# Designing a nanobody against a Rap1a immunity protein

The target is a Rap1a immunity protein domain-containing protein from Alphaproteobacteria.

Target sequence: MRSVLIAAIATAGITGAAQADNYKAMDLMSPCQEADNSARWGEAAETECEQYINGFVAALKATGNAGAGSMICPPEQNTPDEVRWAFMRWVHQDFSPRREMHASEALMETMKEAFPCN

Starting nanobody, numbered sequentially along the chain: QVQLQESGGGLVQAGGSLRLSCAASGNTSSIFFMGWYRQAPGKEREFVAGIFDDGSTFYADSVKGRFTISRDNAKNTVYLQMNSLKPEDTAVYYCAVRTMGRGSSERGYTYWGQGTQVTVSS

All structures and binding outcomes described here come from computation, and none has been measured.

## Mutant 1: Phe32 to Gln, Asp54 to Tyr

In the starting nanobody, our first working design, Phe32 of CDR1 rests against the target's Trp85 and Arg89, while Asp54 of CDR2 contacts target Gln93. With both replaced, predicted affinity falls sharply.

The calculation cannot place the mutant reliably, and it is set aside. Glutamine may be a poor substitute for a ring beside Trp85, or tyrosine may crowd position 54.

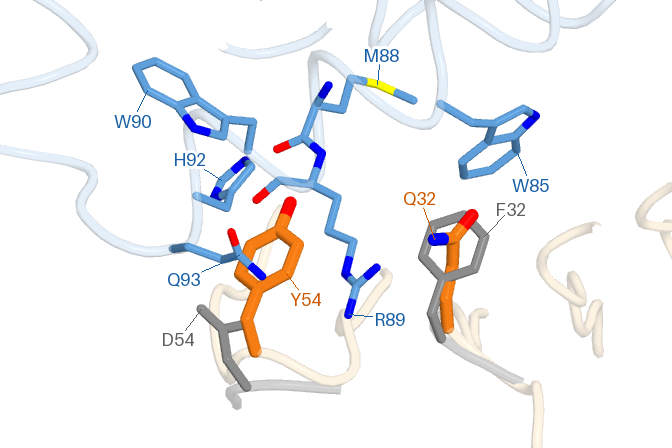
Asp54 to Tyr and Phe32 to Gln, overlaid on the earlier pose, with old side chains gray, new ones orange and target residues, including Trp85, Arg89 and Gln93, blue. Dashes in these pictures mark polar contacts in a single prediction; the text follows the consensus of the predictions, so the two can differ.

## Mutant 2: Arg98 to Phe, Gly103 to Leu

Both replacements are in CDR3. Arg98 forms salt bridges with the target's Asp81 and Glu82 and lies against its Trp85, while Gly103 only grazes target Phe115. The calculation strongly disfavors the pair.

No dependable binding arrangement emerges. Phenylalanine has no charge to offer the acidic residues, a plausible cause, though leucine could also restrict the loop.

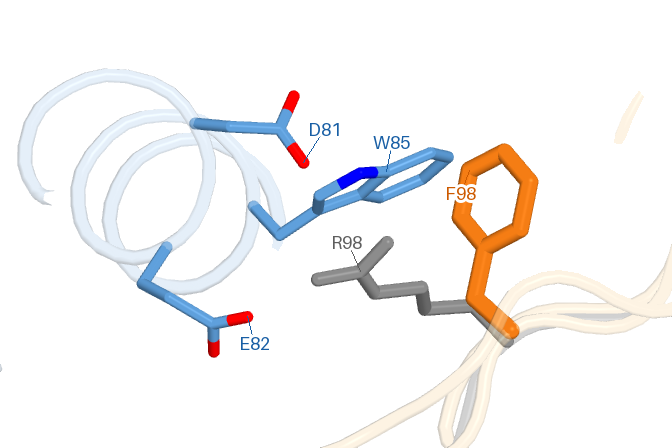
Arg98 to Phe on the earlier pose, near target Asp81, Glu82 and Trp85.

## Mutant 3: Phe52 to Asp, Arg98 to Phe

Phe52 in CDR2 nestles among the target's Trp85, Met88, Arg89 and His92. Replacing it along with the salt-bridging Arg98 gives a much poorer predicted binder.

Its position on the target is uncertain. Besides removing the positive charge at 98, it puts a carboxylate where a ring covered largely nonpolar surface, which is probably costly.

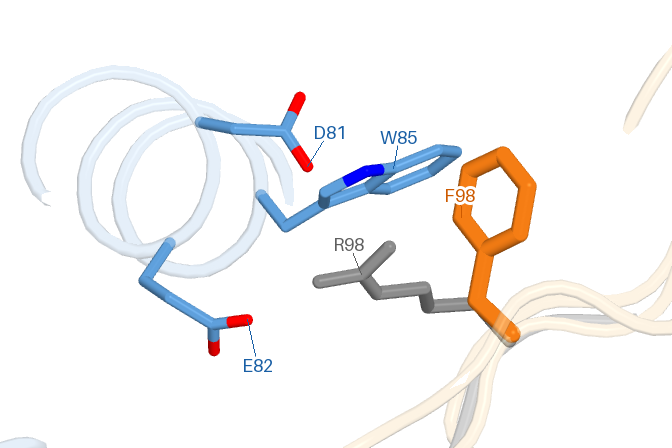
Arg98 to Phe overlaid on the earlier pose beside target Asp81, Glu82 and Trp85.

## Mutant 4: Ser104 to Asp, Gly108 to Trp

In CDR3, Ser104 touches the target's Cys73 and Glu76, with a backbone-to-backbone hydrogen bond to the latter. The backbone of Gly108 bonds to target Glu82. Predicted affinity is far lower after the replacements.

The complex cannot be modelled with confidence. Aspartate may be repelled by Glu76, and tryptophan may not fit where glycine approaches the target so closely.

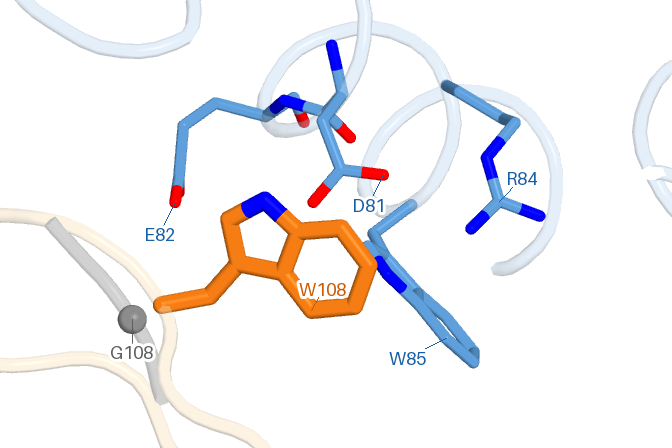
Gly108 to Trp on the earlier pose, with target Asp81, Glu82, Arg84 and Trp85.

## Mutant 5: Arg98 to Pro, Arg107 to Tyr

Arg98 pairs with the target's Asp81 and Glu82, whereas Arg107, also in CDR3, merely brushes target Gln77, Asn78 and Glu82. These replacements are predicted to be very harmful.

No trustworthy pose results. The loop gives up positive charge facing an acidic surface, and proline may also distort its backbone.

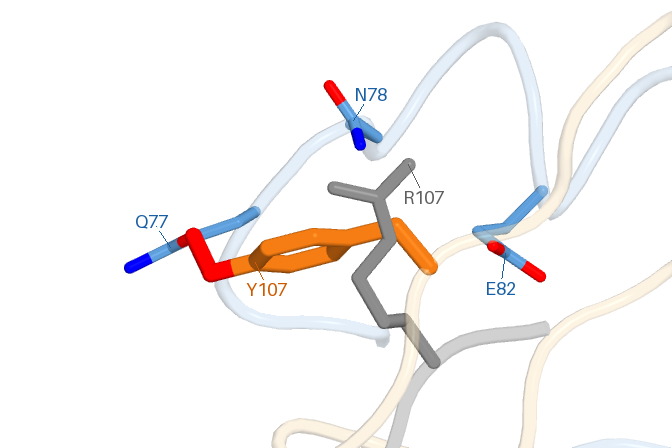
Arg107 to Tyr near target Gln77, Asn78 and Glu82.

## Mutant 6: Phe33 to Glu, Arg98 to Tyr

The nanobody's Phe33, in CDR1, and Arg98 both lean on the target's Trp85. When they are replaced together, predicted affinity falls steeply.

The mutant finds no convincing placement. A likely explanation is that it trades a positive charge for a negative one near target Asp81 and Glu82, while removing a ring from beside Trp85.

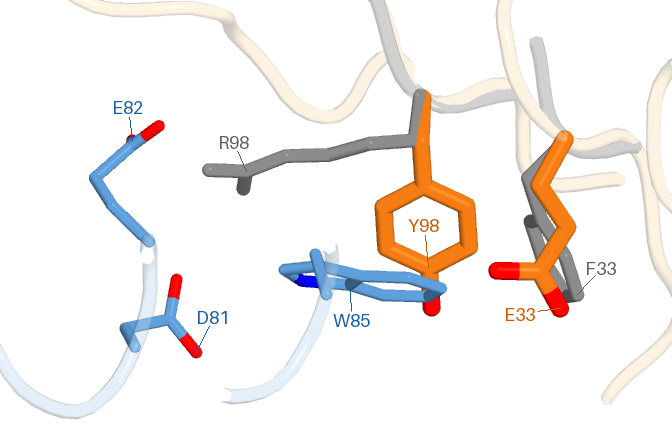
Arg98 to Tyr and Phe33 to Glu on the earlier pose, around target Asp81, Glu82 and Trp85.

## Mutant 7: Phe33 to Leu, Arg98 to Lys

The same neighbors of target Trp85 now receive conservative replacements, keeping position 33 hydrophobic and position 98 positive. The result is a poorer predicted binder than the working design.

Leu33 and Lys98 both still touch Trp85, but the salt bridges to target Asp81 and Glu82 disappear and the nanobody shifts. Its Arg107 gains a hydrogen bond to target Gln77, while Ser104 loses its backbone bond to target Glu76. Charge alone may be insufficient: arginine's broad guanidinium group can bridge neighboring carboxylates more readily than lysine's amine. Leucine could also contribute to the shift.

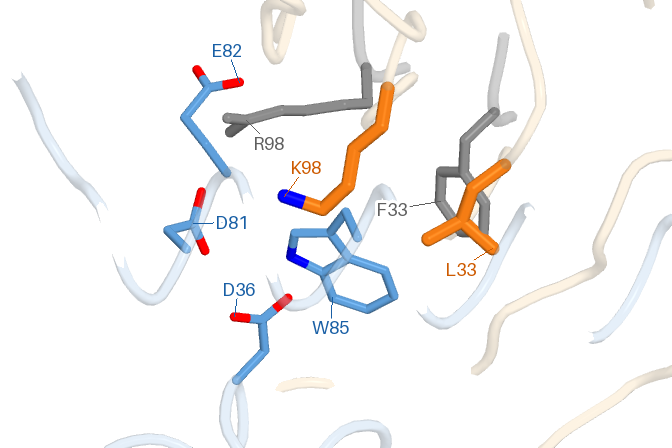
Arg98 to Lys and Phe33 to Leu, with target Asp36, Asp81, Glu82 and Trp85.

## Mutant 8: Phe58 to Leu, Arg98 to Ile

Phe58 of CDR2 sits against the target's Gln33 and His92, and Arg98 holds its salt bridges. This combination is heavily disfavored by the calculation.

The modelled placement is unreliable. Isoleucine cannot pair with the target's acids, which might suffice to explain the result, so we learn little about leucine at 58.

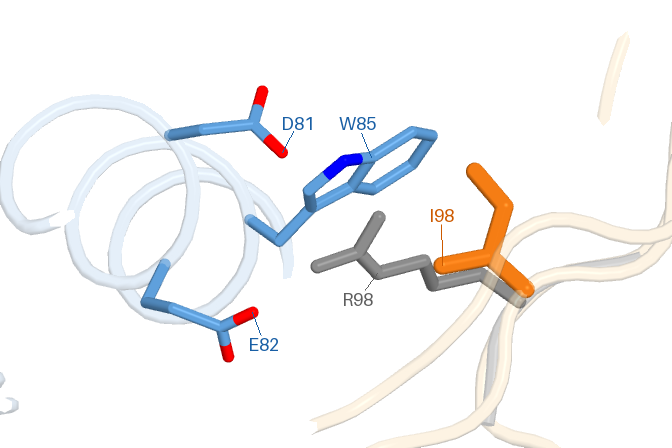
Arg98 to Ile on the earlier pose, facing target Asp81, Glu82 and Trp85.

## Mutant 9: Asp53 to Tyr, Arg107 to Pro

Asp53 in CDR2 makes a salt bridge with the target's Arg89, while Arg107 is only lightly engaged around target Gln77. Predicted affinity is much lower for this mutant.

Its binding geometry remains unresolved. Tyrosine removes the countercharge for Arg89 and proline constrains CDR3, and either could be responsible.

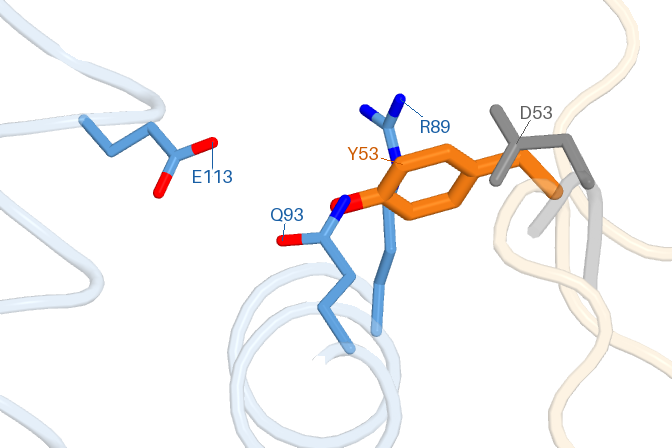
Asp53 to Tyr on the earlier pose, near target Arg89, Gln93 and Glu113.

## Mutant 10: Phe52 to Asp, Ser56 to Asn

In CDR2, Phe52 covers the target helix from Trp85 to His92, and Ser56 also meets His92. The replacements are predicted to do great harm.

Again there is no credible pose, this time with Arg98 intact. That adds to the suspicion that position 52 needs a hydrophobic side chain, although Asn56 may share the blame.

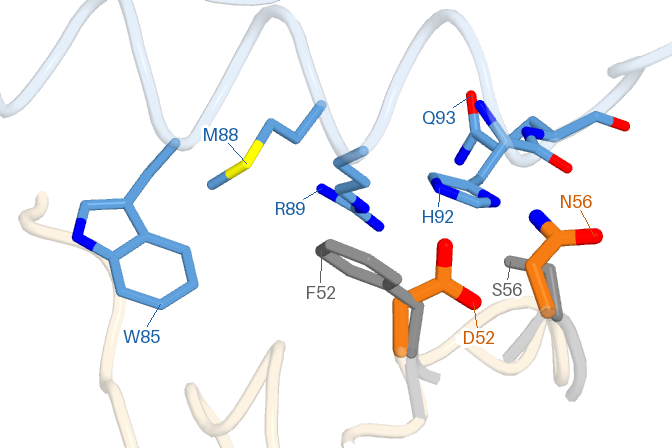
Phe52 to Asp and Ser56 to Asn on the earlier pose, along target Trp85, Met88, Arg89 and His92.

## Mutant 11: Asp54 to Asn, Thr57 to Tyr

Asp54 contacts the target's Gln93, and Thr57, further along CDR2, just skims target His92. Predicted affinity rises sharply, and this mutant becomes the working design.

Asn54 now lies against target Arg89, while Tyr57 still makes only marginal contact with His92. These modest changes do not explain so large a gain. A neutral side chain of aspartate's size may sit more comfortably beside the nanobody's Asp53, or tyrosine may steady the loop, but the two effects cannot be separated.

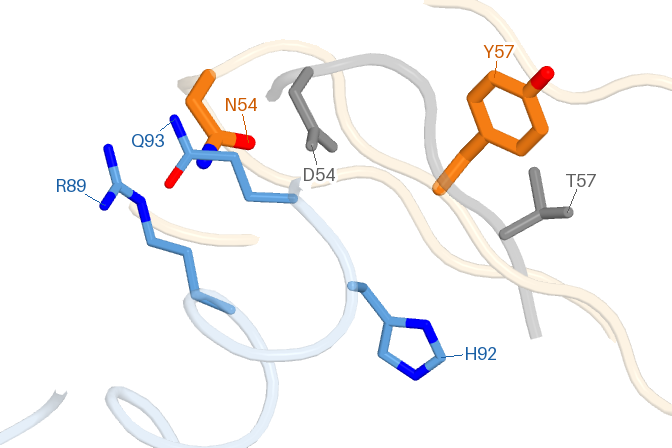
Asp54 to Asn and Thr57 to Tyr beside target Arg89, His92 and Gln93.

## Mutant 12: Ser56 to Thr, Ser104 to Arg

Ser56 touches the target's His92, and Ser104 is joined backbone to backbone with target Glu76. The calculation favors this pair, which is carried forward with Asn54 and Tyr57 as the working design.

Thr56 reaches both His92 and Gln93. Arg104 keeps the backbone bond, contacts target Cys73 and adds a salt bridge to Glu76. Elsewhere in CDR3, Met100 and the Gly101 backbone engage target Glu82, and Arg107 settles against target Gln77. Complementing Glu76's charge is a plausible benefit, consistent with mutant 4, though threonine's extra methyl group may help too.

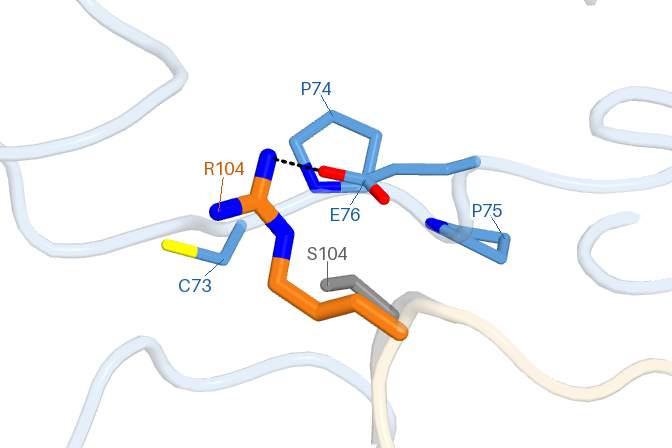
Ser104 to Arg with target Cys73, Pro74, Pro75 and Glu76.

## Mutant 13: Thr56 to Leu, Ser105 to Asn

The new Thr56 rests on the target's His92 and Gln93, while Ser105 in CDR3 has only glancing contact with target Glu76 and Gln77. The mutant is a far poorer predicted binder than the working design.

It cannot be positioned with any certainty. Position 56 may have room for threonine but little more, although an effect of Asn105 cannot be excluded.

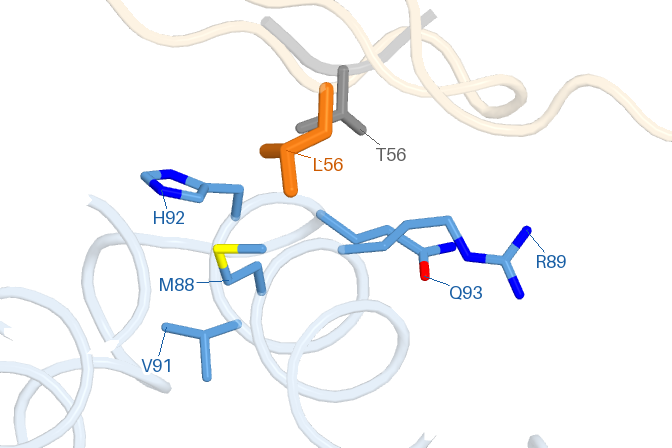
Thr56 to Leu on the earlier pose, near target Arg89, His92 and Gln93.

## Mutant 14: Phe32 to Gln, Arg98 to His

In the working design, Phe32 spans the target's Trp85, Ala86 and Arg89, and Arg98 still pairs with target Asp81 and Glu82. Replacing both makes predicted affinity fall a long way.

Gln32 retains only Arg89. His98 touches and hydrogen-bonds to Trp85 but forms no salt bridges. The framework rearranges its contacts too: Tyr37 and Phe47 engage target Gln33, while Arg45 loses its bonds to target Asp36 and Ser38. The new interactions apparently cannot repay the lost ring and charge.

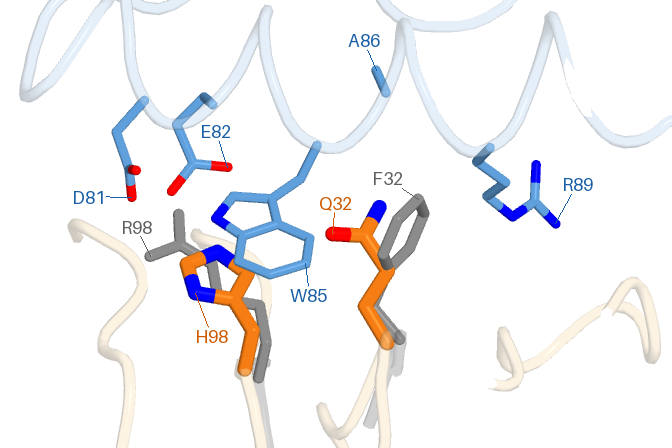
Arg98 to His and Phe32 to Gln, with target Asp81, Glu82, Trp85, Ala86 and Arg89.

## Mutant 15: Met100 to Tyr, Arg107 to Tyr

Within CDR3, Met100 lies against the target's Glu82 and Trp85, and Arg107 against its Gln77 and Asn78. The tyrosines are strongly disfavored by the calculation.

The nanobody shifts, with Tyr100 contacting target Arg89 instead and Tyr107 keeping only Gln77. In the framework, Arg45 gains a salt bridge to target Asp36 but loses its backbone bond to target Ser38. Rigid rings may fit here less well than long, flexible side chains.

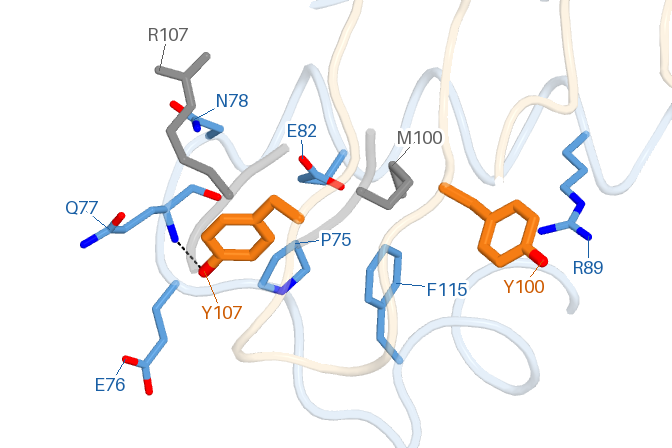
Arg107 to Tyr and Met100 to Tyr, with target Gln77, Asn78, Glu82 and Arg89.

## Mutant 16: Phe32 to Leu, Arg98 to Thr

Phe32 and Arg98 both touch the target's Trp85, with Arg98 also reaching its Asp81 and Glu82. Predicted affinity is far lower with leucine and threonine in their places.

No reliable complex is obtained. Leucine preserves hydrophobic character, but threonine is short and uncharged, so the missing salt bridges are again a likely cause.

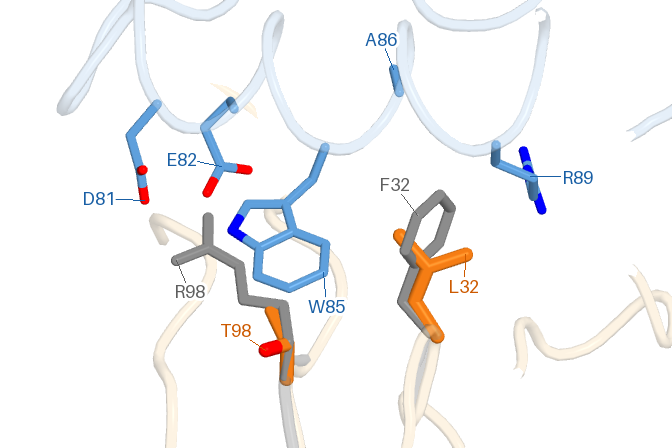
Phe32 to Leu and Arg98 to Thr on the earlier pose, around target Asp81, Glu82, Trp85 and Arg89.

## Mutant 17: Phe32 to Trp, Thr56 to Met

Both side chains grow: Phe32 beside the target's Trp85, Ala86 and Arg89, and Thr56 beside its His92 and Gln93. The change is predicted to be severely harmful.

The calculation settles on no clear pose. Crowding at either site is possible, and methionine's showing echoes those of leucine and asparagine at 56.

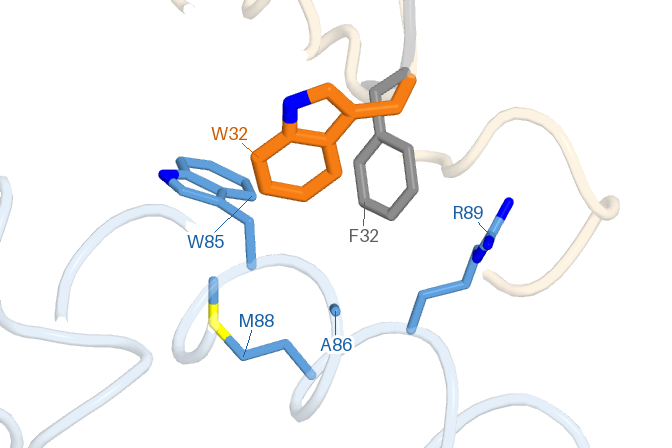
Phe32 to Trp on the earlier pose, with target Trp85, Ala86, Met88 and Arg89.

## Mutant 18: Met100 to Leu, Gly108 to Tyr

Met100 contacts the target's Glu82 and Trp85, and the Gly108 backbone hydrogen-bonds to that same glutamate. Predicted affinity falls drastically.

The placement is too doubtful to interpret. As in mutant 4, a large ring replaces Gly108, suggesting that space there is tight, though branched Leu100 may also fit badly.

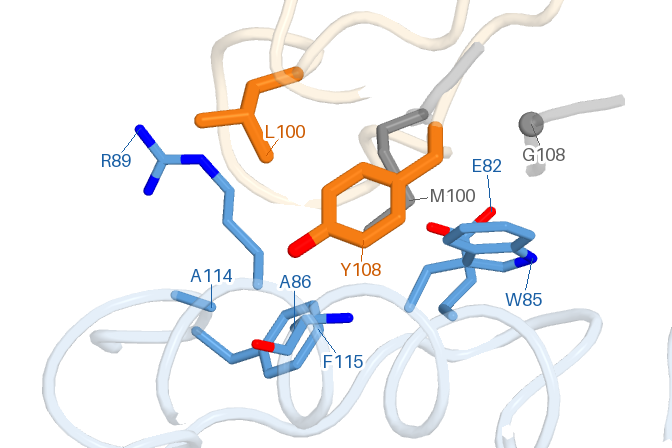
Gly108 to Tyr and Met100 to Leu, with target Glu82, Trp85, Ala86 and Arg89.

## Mutant 19: Phe33 to Ala, Phe58 to Gln

The nanobody's Phe33 meets target Trp85, while its Phe58 meets target Gln33 and His92. Without these rings, it is a much poorer predicted binder.

No well-defined pose survives, even though Arg98 remains. The salt bridges probably need the support of aromatic contact at one or both positions.

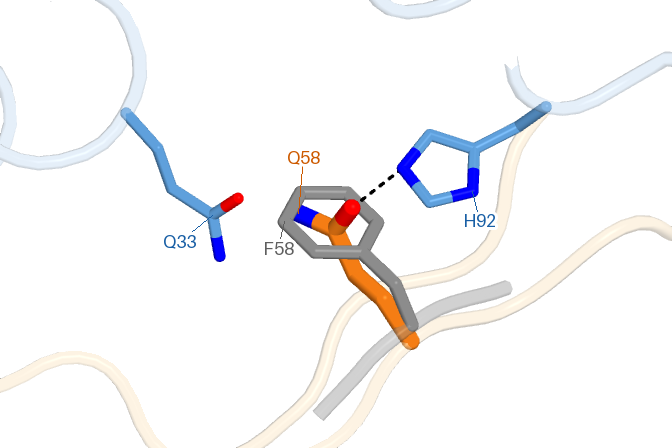
Phe58 to Gln beside target Gln33 and His92.

## What this target wants from a binder

The best design is mutant 12, carrying Asp54 to Asn, Ser56 to Thr, Thr57 to Tyr and Ser104 to Arg. Its predicted affinity is far higher than the starting nanobody's, and its interface is modelled with confidence.

Final sequence: QVQLQESGGGLVQAGGSLRLSCAASGNTSSIFFMGWYRQAPGKEREFVAGIFDNGTYFYADSVKGRFTISRDNAKNTVYLQMNSLKPEDTAVYYCAVRTMGRGRSERGYTYWGQGTQVTVSS

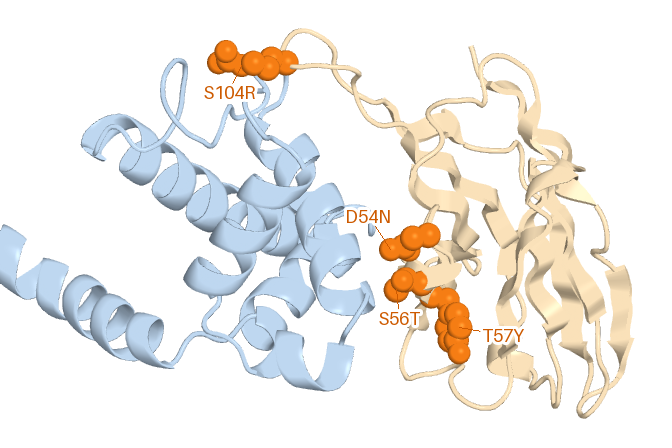
The final complex, with the target pale blue, the nanobody pale orange and side chains that differ from the start as orange spheres.

Replacements always came in pairs, so preferences at single positions are inferences. The predictions favor hydrophobic cover around the target's Trp85, supplied by the nanobody's Phe32, Phe33, Phe52 and Met100, with Phe58 against target Gln33 and His92. They also favor matched charges: Arg98 for target Asp81 and Glu82, Arg104 for target Glu76, and Asp53 for target Arg89.

In CDR2, the preferred combination is compact, polar Asn54 and Thr56 alongside Tyr57. In CDR3, it includes Arg107 against target Gln77 and Asn78, and glycines at 101 and 108 whose backbones bond to target Glu82. Framework residues Tyr37, Glu44, Arg45 and Phe47 contact the target's Asp36 to Ser38 loop, but were never varied.

The calculations argue against replacing Arg98, even with lysine, and against giving up the interface phenylalanines. They also discourage acidic side chains at 33, 52 and 104, proline at 98 or 107, and added bulk at 108 or beyond threonine at 56.